# Designing a minibinder against PhnF

The target was the phosphonate metabolism transcriptional regulator PhnF from Ectothiorhodospiraceae.

Target sequence: MAPADILWRQISNRLADEIAAGIYPPGSRLPTEAALAERFAVNRHTVRRAMAELRTRGLIRIEQGRGTFVQDTLIDYPVSRRTRFSDNVIGADRDPNSIALRNLELPADTEIAQELGLPAGSPVVLIETLRLADGRPLSVTAHYFPAARFRGIGTHFQNTGSVTQALYQMGVRDYFRDTTAVTTRLPDAWEAKHLRQPRSEPILVAHSLNVDAERRPIEYAEGRYAGRRVQFVFHPH

Starting minibinder: MARLKAEQFSGLELDMKSKRKSEDNYTLTVTLKKAEGVDEADAKLKVEELKKDKELSKNIIEVIAAMAGIDPKNLEVEFKYKS

Here is the predicted structure of the unmutated complex.
Amino acid sequence: MAPADILWRQISNRLADEIAAGIYPPGSRLPTEAALAERFAVNRHTVRRAMAELRTRGLIRIEQGRGTFVQDTLIDYPVSRRTRFSDNVIGADRDPNSIALRNLELPADTEIAQELGLPAGSPVVLIETLRLADGRPLSVTAHYFPAARFRGIGTHFQNTGSVTQALYQMGVRDYFRDTTAVTTRLPDAWEAKHLRQPRSEPILVAHSLNVDAERRPIEYAEGRYAGRRVQFVFHPH
Amino acid sequence: MARLKAEQFSGLELDMKSKRKSEDNYTLTVTLKKAEGVDEADAKLKVEELKKDKELSKNIIEVIAAMAGIDPKNLEVEFKYKS
Repeated sequence: MAPADILWRQISNRLADEIAAGIYPPGSRLPTEAALAERFAVNRHTVRRAMAELRTRGLIRIEQGRGTFVQDTLIDYPVSRRTRFSDNVIGADRDPNSIALRNLELPADTEIAQELGLPAGSPVVLIETLRLADGRPLSVTAHYFPAARFRGIGTHFQNTGSVTQALYQMGVRDYFRDTTAVTTRLPDAWEAKHLRQPRSEPILVAHSLNVDAERRPIEYAEGRYAGRRVQFVFHPH
Repeated sequence: MARLKAEQFSGLELDMKSKRKSEDNYTLTVTLKKAEGVDEADAKLKVEELKKDKELSKNIIEVIAAMAGIDPKNLEVEFKYKS
């Protein structure tokens, strides 16, 4: 039997490898210290030392009264300065890890109509996408377009997989962000399901209104971001 | 590098909205509200701490300006506490 200080290091490295391999997924509960001591045939003090090292490395966290959990890793969600066209903010769903959830025409509710400068109930096209990072949900974004001008954009989106490209094909080359809002709130059931997070954990919500060169509304967007996994990051240059 | 994450505002609800004021100029309104179940005196202390934190304010400006596609120098900021 190797000395205890060597054993704890071996156990720590073994558990770190299992976490990296996904045997214990992010956010999941680890076995108890007693169960791990039994598994590795060591005393509980050796397991506690190994677990303390994993905590120091930021791989696990202890929630008093609930157990030990694999750490959720915050993902840097980069925000970059927009260009006049092909801006990644609007076309963020061109990412190969983006899934179309909805693509349909519907009457605008009061808020959507007001933001787009339309009478309530006016037809709009909704394109809604789910963006993933490493197979985990990052965000869901609803894009609303006035149908009177943009009927057909859903077909262009189907063909290109990109809202930015769909706008380009509808003749929109220059557009500007007119408003931006960022809030925090709890998700509803649908949001929690698609973001794969508890309804008790807050999300970040970003709203934007995009206008063309003549200041006409082209798009109102609502992005909902997994609050346990995402932080917004701006890196100059 | 500027970062914005939900835990920086623990005990508060945050609403940040940029609005175009003129061709190149924007106003950012940062509205802070006490979160449910938080003592009002604690919330007011947190608000004062956030208002004094110049690095946090700079990070807010940088992130929001980038999201809005504008130069941070063209973004005016005001804070409001909503009781």

All structures and binding effects here were computed, and only experiments could confirm them.

## Step 1: D15W + A68L + N74D

According to the prediction, this variant bound far worse than the incumbent, the starting design. Binder D15 on strand 2 and A68 on helix 2 had only grazed the target, and loop residue N74 had no lasting contact. The variant could not be placed reliably, leaving the cause unclear.

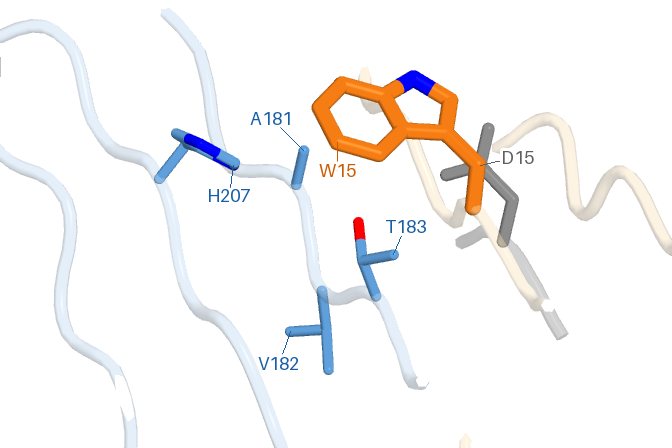
D15W near target A181, V182, T183 and H207, with the old side chain gray, the new orange and target residues blue. These views use one predicted model apiece and draw its polar contacts as dashes; some don't hold up in repeat predictions, and the text doesn't count them.

## Step 2: M1Y + D15S + A66M

This trio was predicted to bind more loosely than the incumbent. Binder M1 had rested against target V233 and H235, and helix residue A66 against target V79 and F234. Larger side chains may have fitted poorly, but no dependable complex emerged to show it.

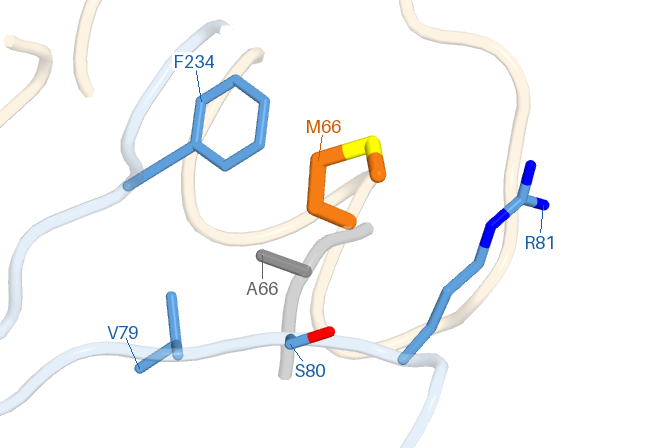
A66M beside target V79, S80, R81 and F234.

## Step 3: D15L + A68S

Computed affinity sank far below the incumbent's. The pair removed a charge near target V182 and T183 and added a hydroxyl near target R177 and T180. The binding mode became uncertain, which the faint original contacts did not explain.

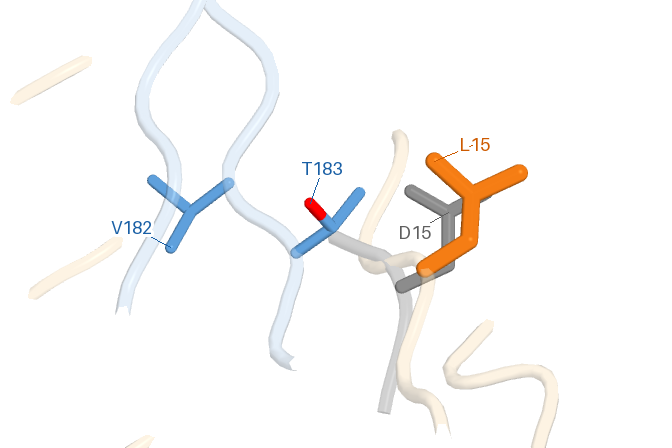
D15L beside target V182 and T183.

## Step 4: L14N + M16I + K17E

This variant greatly underperformed the incumbent in modelled binding. On strand 2, binder L14 and M16 had formed backbone hydrogen bonds with target T184 and V182, while K17 lay against target A181. The mutations may have disturbed this strand pairing, though no credible arrangement was found.

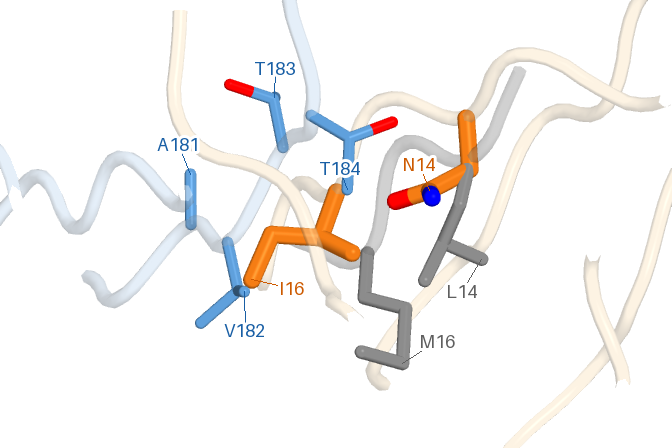
M16I and L14N, overlaid on the earlier design's pose, beside target A181, V182, T183 and T184.

## Step 5: A68D

With A68D, predicted binding went down. The binder's alanine had just brushed target R177 and T180. An aspartate might seem a natural partner for that arginine, but the variant had no well-defined position on the target, so nothing supported a salt bridge.

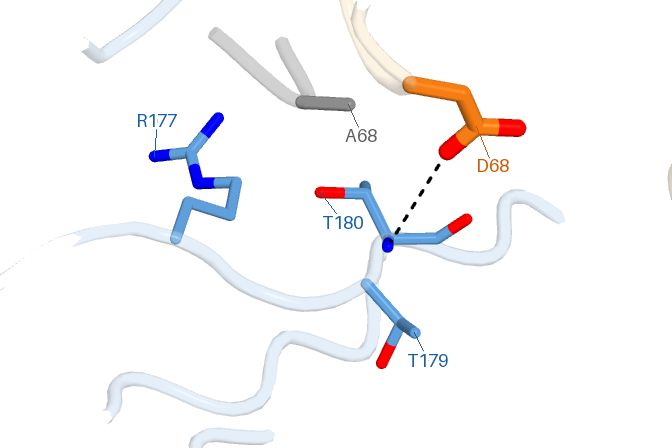
A68D near target R177, T179 and T180.

## Step 6: M1S + L32F

The prediction had this variant binding far better, and it became the incumbent. Binder S1 traded methionine's packing on target V233 and H235 for a hydrogen bond to H235, suggesting that a small polar residue suited this spot. Binder position 32, on strand 3, had no stable target contact before or after, but might have helped through the fold. Neither mutation was tested alone.

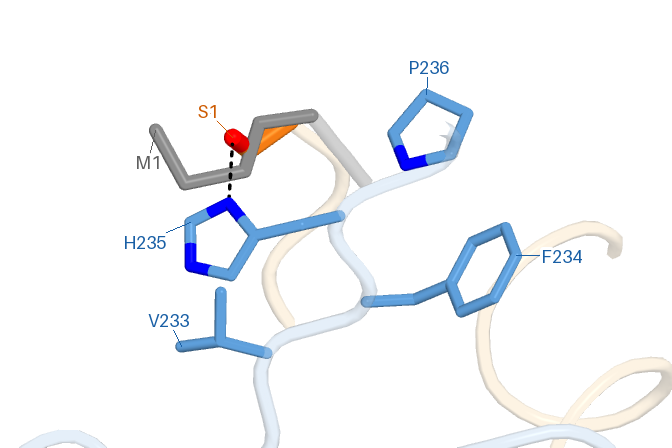
M1S beside target V233, F234, H235 and P236.

## Step 7: L14Q

L14Q loosened modelled binding. The binder's glutamine kept the backbone pairing with target T184, hydrogen-bonded to that residue and packed against it and T183. Further hydrogen bonds appeared along strand 2, but binder A6 lost target I203 and binder M67 lost its bond to target T180. The added polar contacts apparently did not offset these losses.

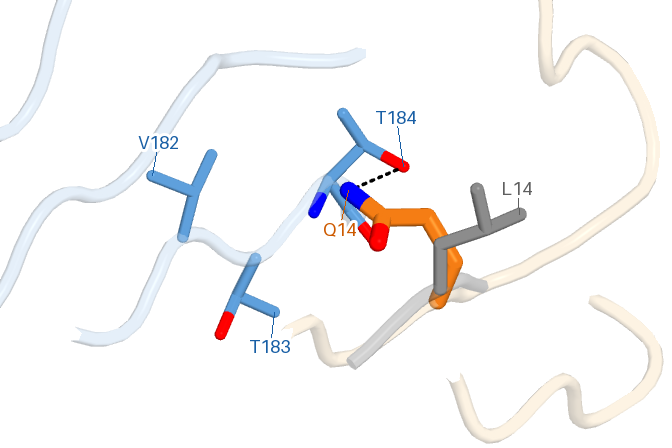
L14Q beside target V182, T183 and T184.

## Step 8: M67L

Expected affinity fell well below the incumbent's. From helix 2, binder M67 had reached target V79, V182 and F232. Leucine kept the backbone hydrogen bonds but lost V182, and binder L4 came away from target F232. Methionine's longer, flexible chain probably filled this hydrophobic patch better.

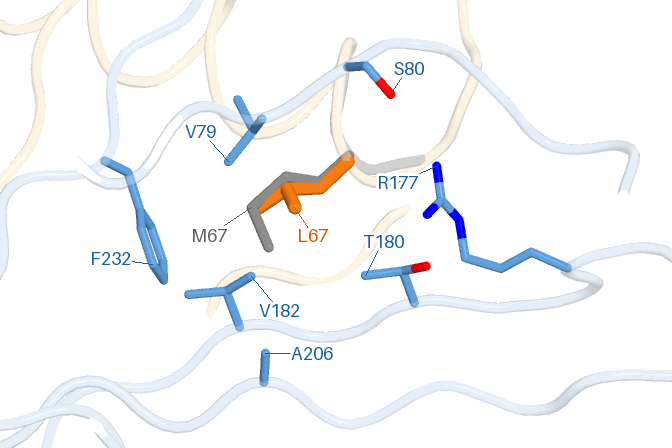
M67L among target V79, S80, R177, T180, V182, A206 and F232.

## Step 9: L12F + M67I

This pair fell short of the incumbent in computed binding. Binder position 12, on strand 2, remained marginal, skimming target T184 and now R185. Binder I67 retained the hydrophobic partners but exchanged its hydrogen bond to target T180 for packing, and binder L4 again lost target F232. Branching at position 67 may have been the shared problem, although L12F could have contributed.

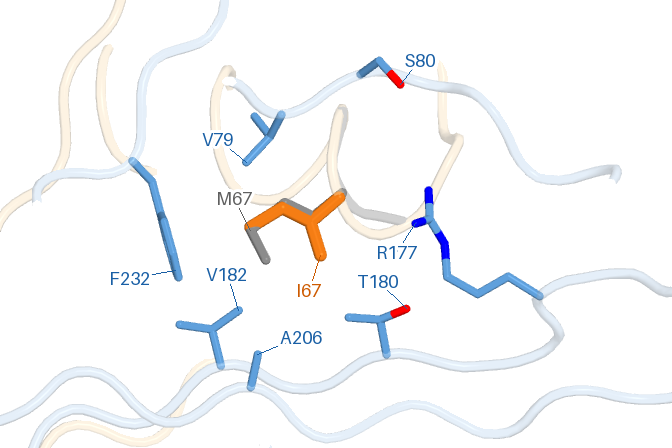
M67I among target V79, S80, R177, T180, V182, A206 and F232.

## Step 10: L4F

For L4F, predicted binding was sharply down. This strand 1 residue still paired with and packed on target F232, and now reached target L204. Binder I70 gained a hydrogen bond to target R81, but binder F9 lost target T184 and binder M67 lost its bond to target T180. The ring probably displaced its neighbors.

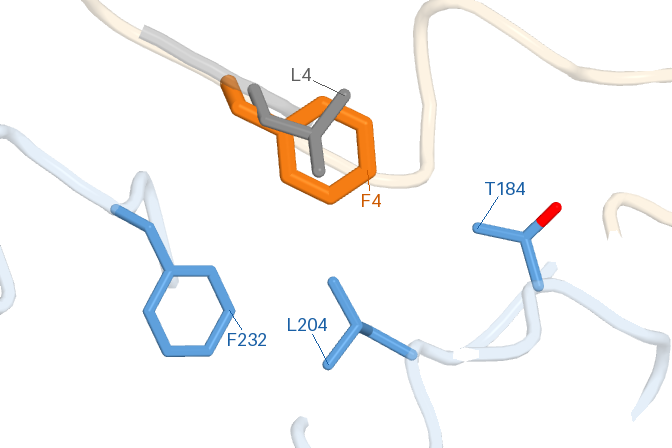
L4F beside target T184, L204 and F232.

## Step 11: E13D

By the prediction, E13D bound worse than the incumbent. Both residues packed against target R185 from the binder's strand 2, so the contacts gave no explanation. Keeping the charge while shortening the side chain was not a neutral change.

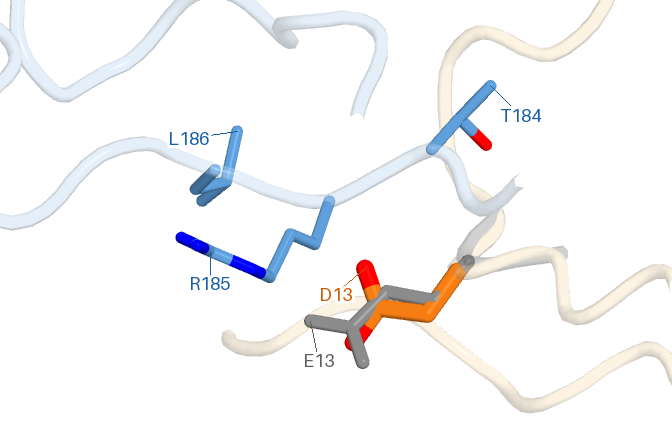
E13D beside target T184, R185 and L186.

## Step 12: A2L + L12T

Together these were predicted to bind much more loosely. Binder A2 had paired strand 1 with the backbone of target F234, whereas binder L12 hardly reached target T184. Leucine may have crowded that pairing, but the complex was too uncertain to blame either mutation.

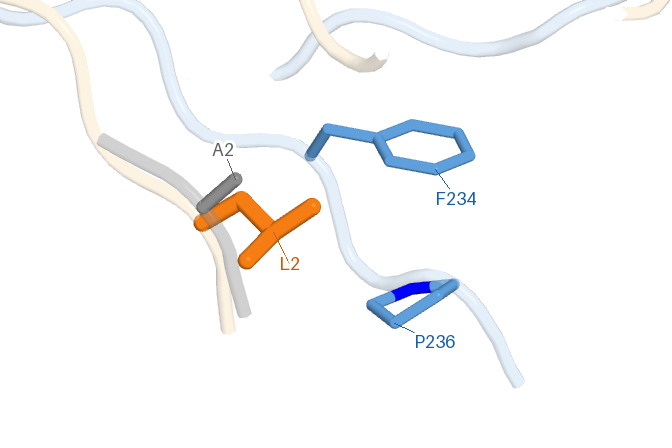
A2L beside target F234 and P236.

## Step 13: K5M + E7K + E13S

Modelled affinity stayed about level, and the incumbent was retained. In the loop after strand 1, binder M5 added target R229 and V230 to lysine's partners, L74 and Q231, while binder K7 remained peripheral. Binder S13 gave up packing on target R185, and binder L4, F9 and K17 also lost packing. Gains and losses may have cancelled.

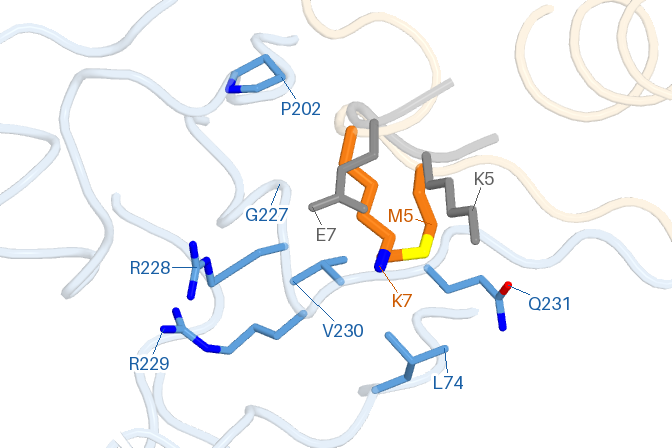
K5M and E7K near target L74, P202 and G227 through Q231.

## Step 14: S10K + D15L + A68S

This variant outperformed the incumbent in predicted binding and replaced it. Binder loop residue S10 had made no consistent contact, but K10 formed a salt bridge with target E201 and packed on P202. Binder L15 and S68 stayed marginal, and binder I70 gained a hydrogen bond to target R81. Since D15L + A68S had fared badly in step 3, lysine was the likeliest contributor, though the background had also changed.

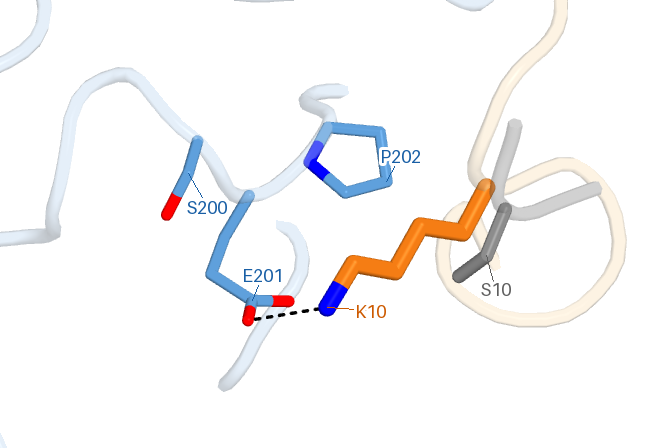
S10K beside target S200, E201 and P202.

## Step 15: A6M

A6M sent computed binding steeply down. The binder's loop alanine had nestled against target P202, I203 and L204. Methionine also reached target T184 and G227, but binder L4 and F9 lost their packing and the K10 salt bridge to target E201 broke. The extra bulk probably pushed the loop out of place.

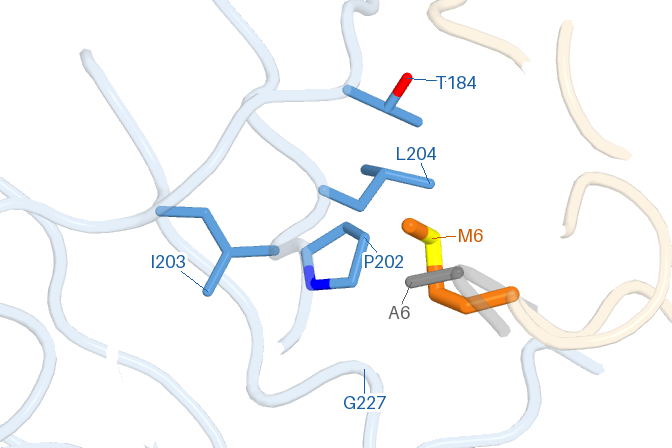
A6M among target T184, P202, I203, L204 and G227.

## Step 16: R3Y + E7F + L14V

The prediction put this variant far behind the incumbent. On strand 1, binder R3 had formed a salt bridge with target D76 and packed on Q231 and V233; binder E7 had only skimmed target P202, and L14 had paired with target T184. Tyrosine could not supply that salt bridge, a plausible cost, but no trustworthy structure resulted.

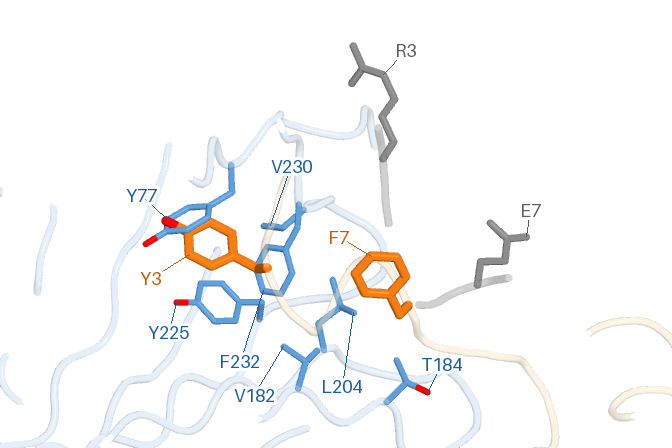
R3Y and E7F, overlaid on the earlier design's pose, with target Y77, V182, T184, L204, Y225, V230 and F232.

## Step 17: L14V

Alone, L14V tightened predicted binding and became the incumbent. The binder's valine kept the backbone pairing with target T184, although a second hydrogen bond to it disappeared. The contacts did not explain the gain; valine's strong preference for β-strands might. The result also pointed to R3Y, E7F or both as the trouble in step 16.

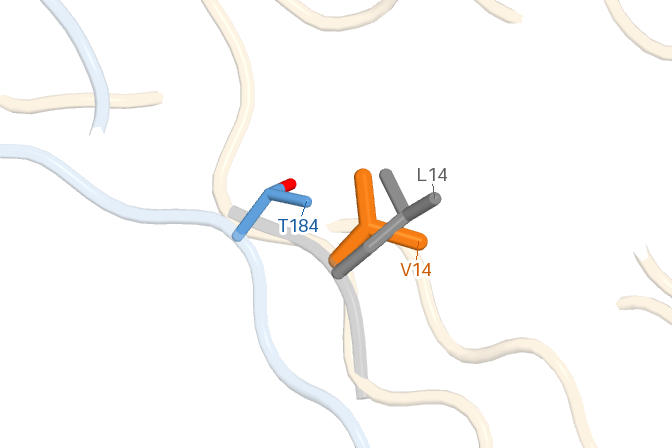
L14V beside target T184.

## Step 18: E36I + A66W

Expected affinity dropped below the incumbent's. Binder loop position 36 only brushed target L186 either way. Binder W66 kept alanine's contact with target F234, added packing on V79 and R81, and hydrogen-bonded to the V79 backbone. However, binder M67 lost its bond to target R177, so tryptophan may have shifted the helix. Its effect was not isolated.

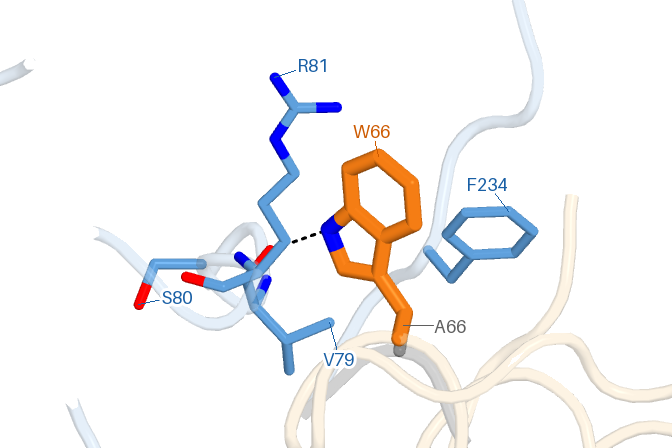
A66W beside target V79, S80, R81 and F234.

## What the predictions favor

The best design came from step 17. It carried M1S + S10K + L14V + D15L + L32F + A68S and was predicted to bind far better than the start, with a confidently modelled interface.

Final sequence: SARLKAEQFKGLEVLMKSKRKSEDNYTLTVTFKKAEGVDEADAKLKVEELKKDKELSKNIIEVIAAMSGIDPKNLEVEFKYKS

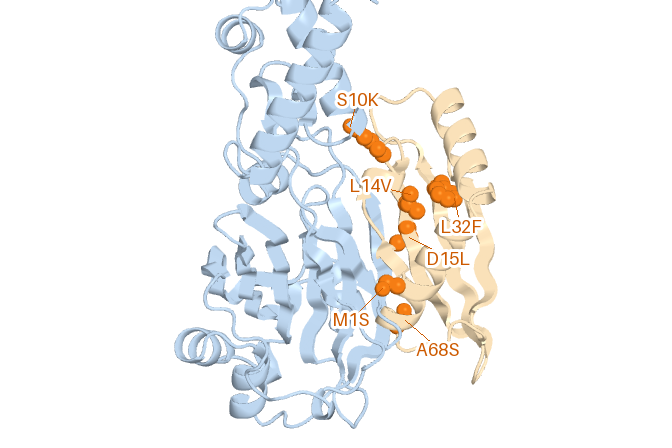
The final complex, with the target pale blue, the binder pale orange and side chains differing from the start as orange spheres.

The predictions favored backbone pairing along two target strands: binder A2 and L4 with target F234 and F232, and binder V14 and M16 with target T184 and V182. Valine suited position 14 better than leucine or glutamine.

The hydrophobic contacts appeared to need a close fit: binder M67 across target V79, V182 and F232, leucine at binder position 4, and alanine at position 6 against target P202 to L204. Around them, the best design placed binder R3 by target D76, K10 by target E201, S1 by target H235 and E13 by target R185, though only the glutamate's position was tested with a single mutation.

The changes to avoid were extra bulk at binder positions 4 and 6, branched replacements for M67, and aspartate at 13 or 68. Larger residues at 2 and 66 were also suspect, but appeared only in combinations. New contacts often accompanied weaker predicted binding when they came at the expense of existing ones.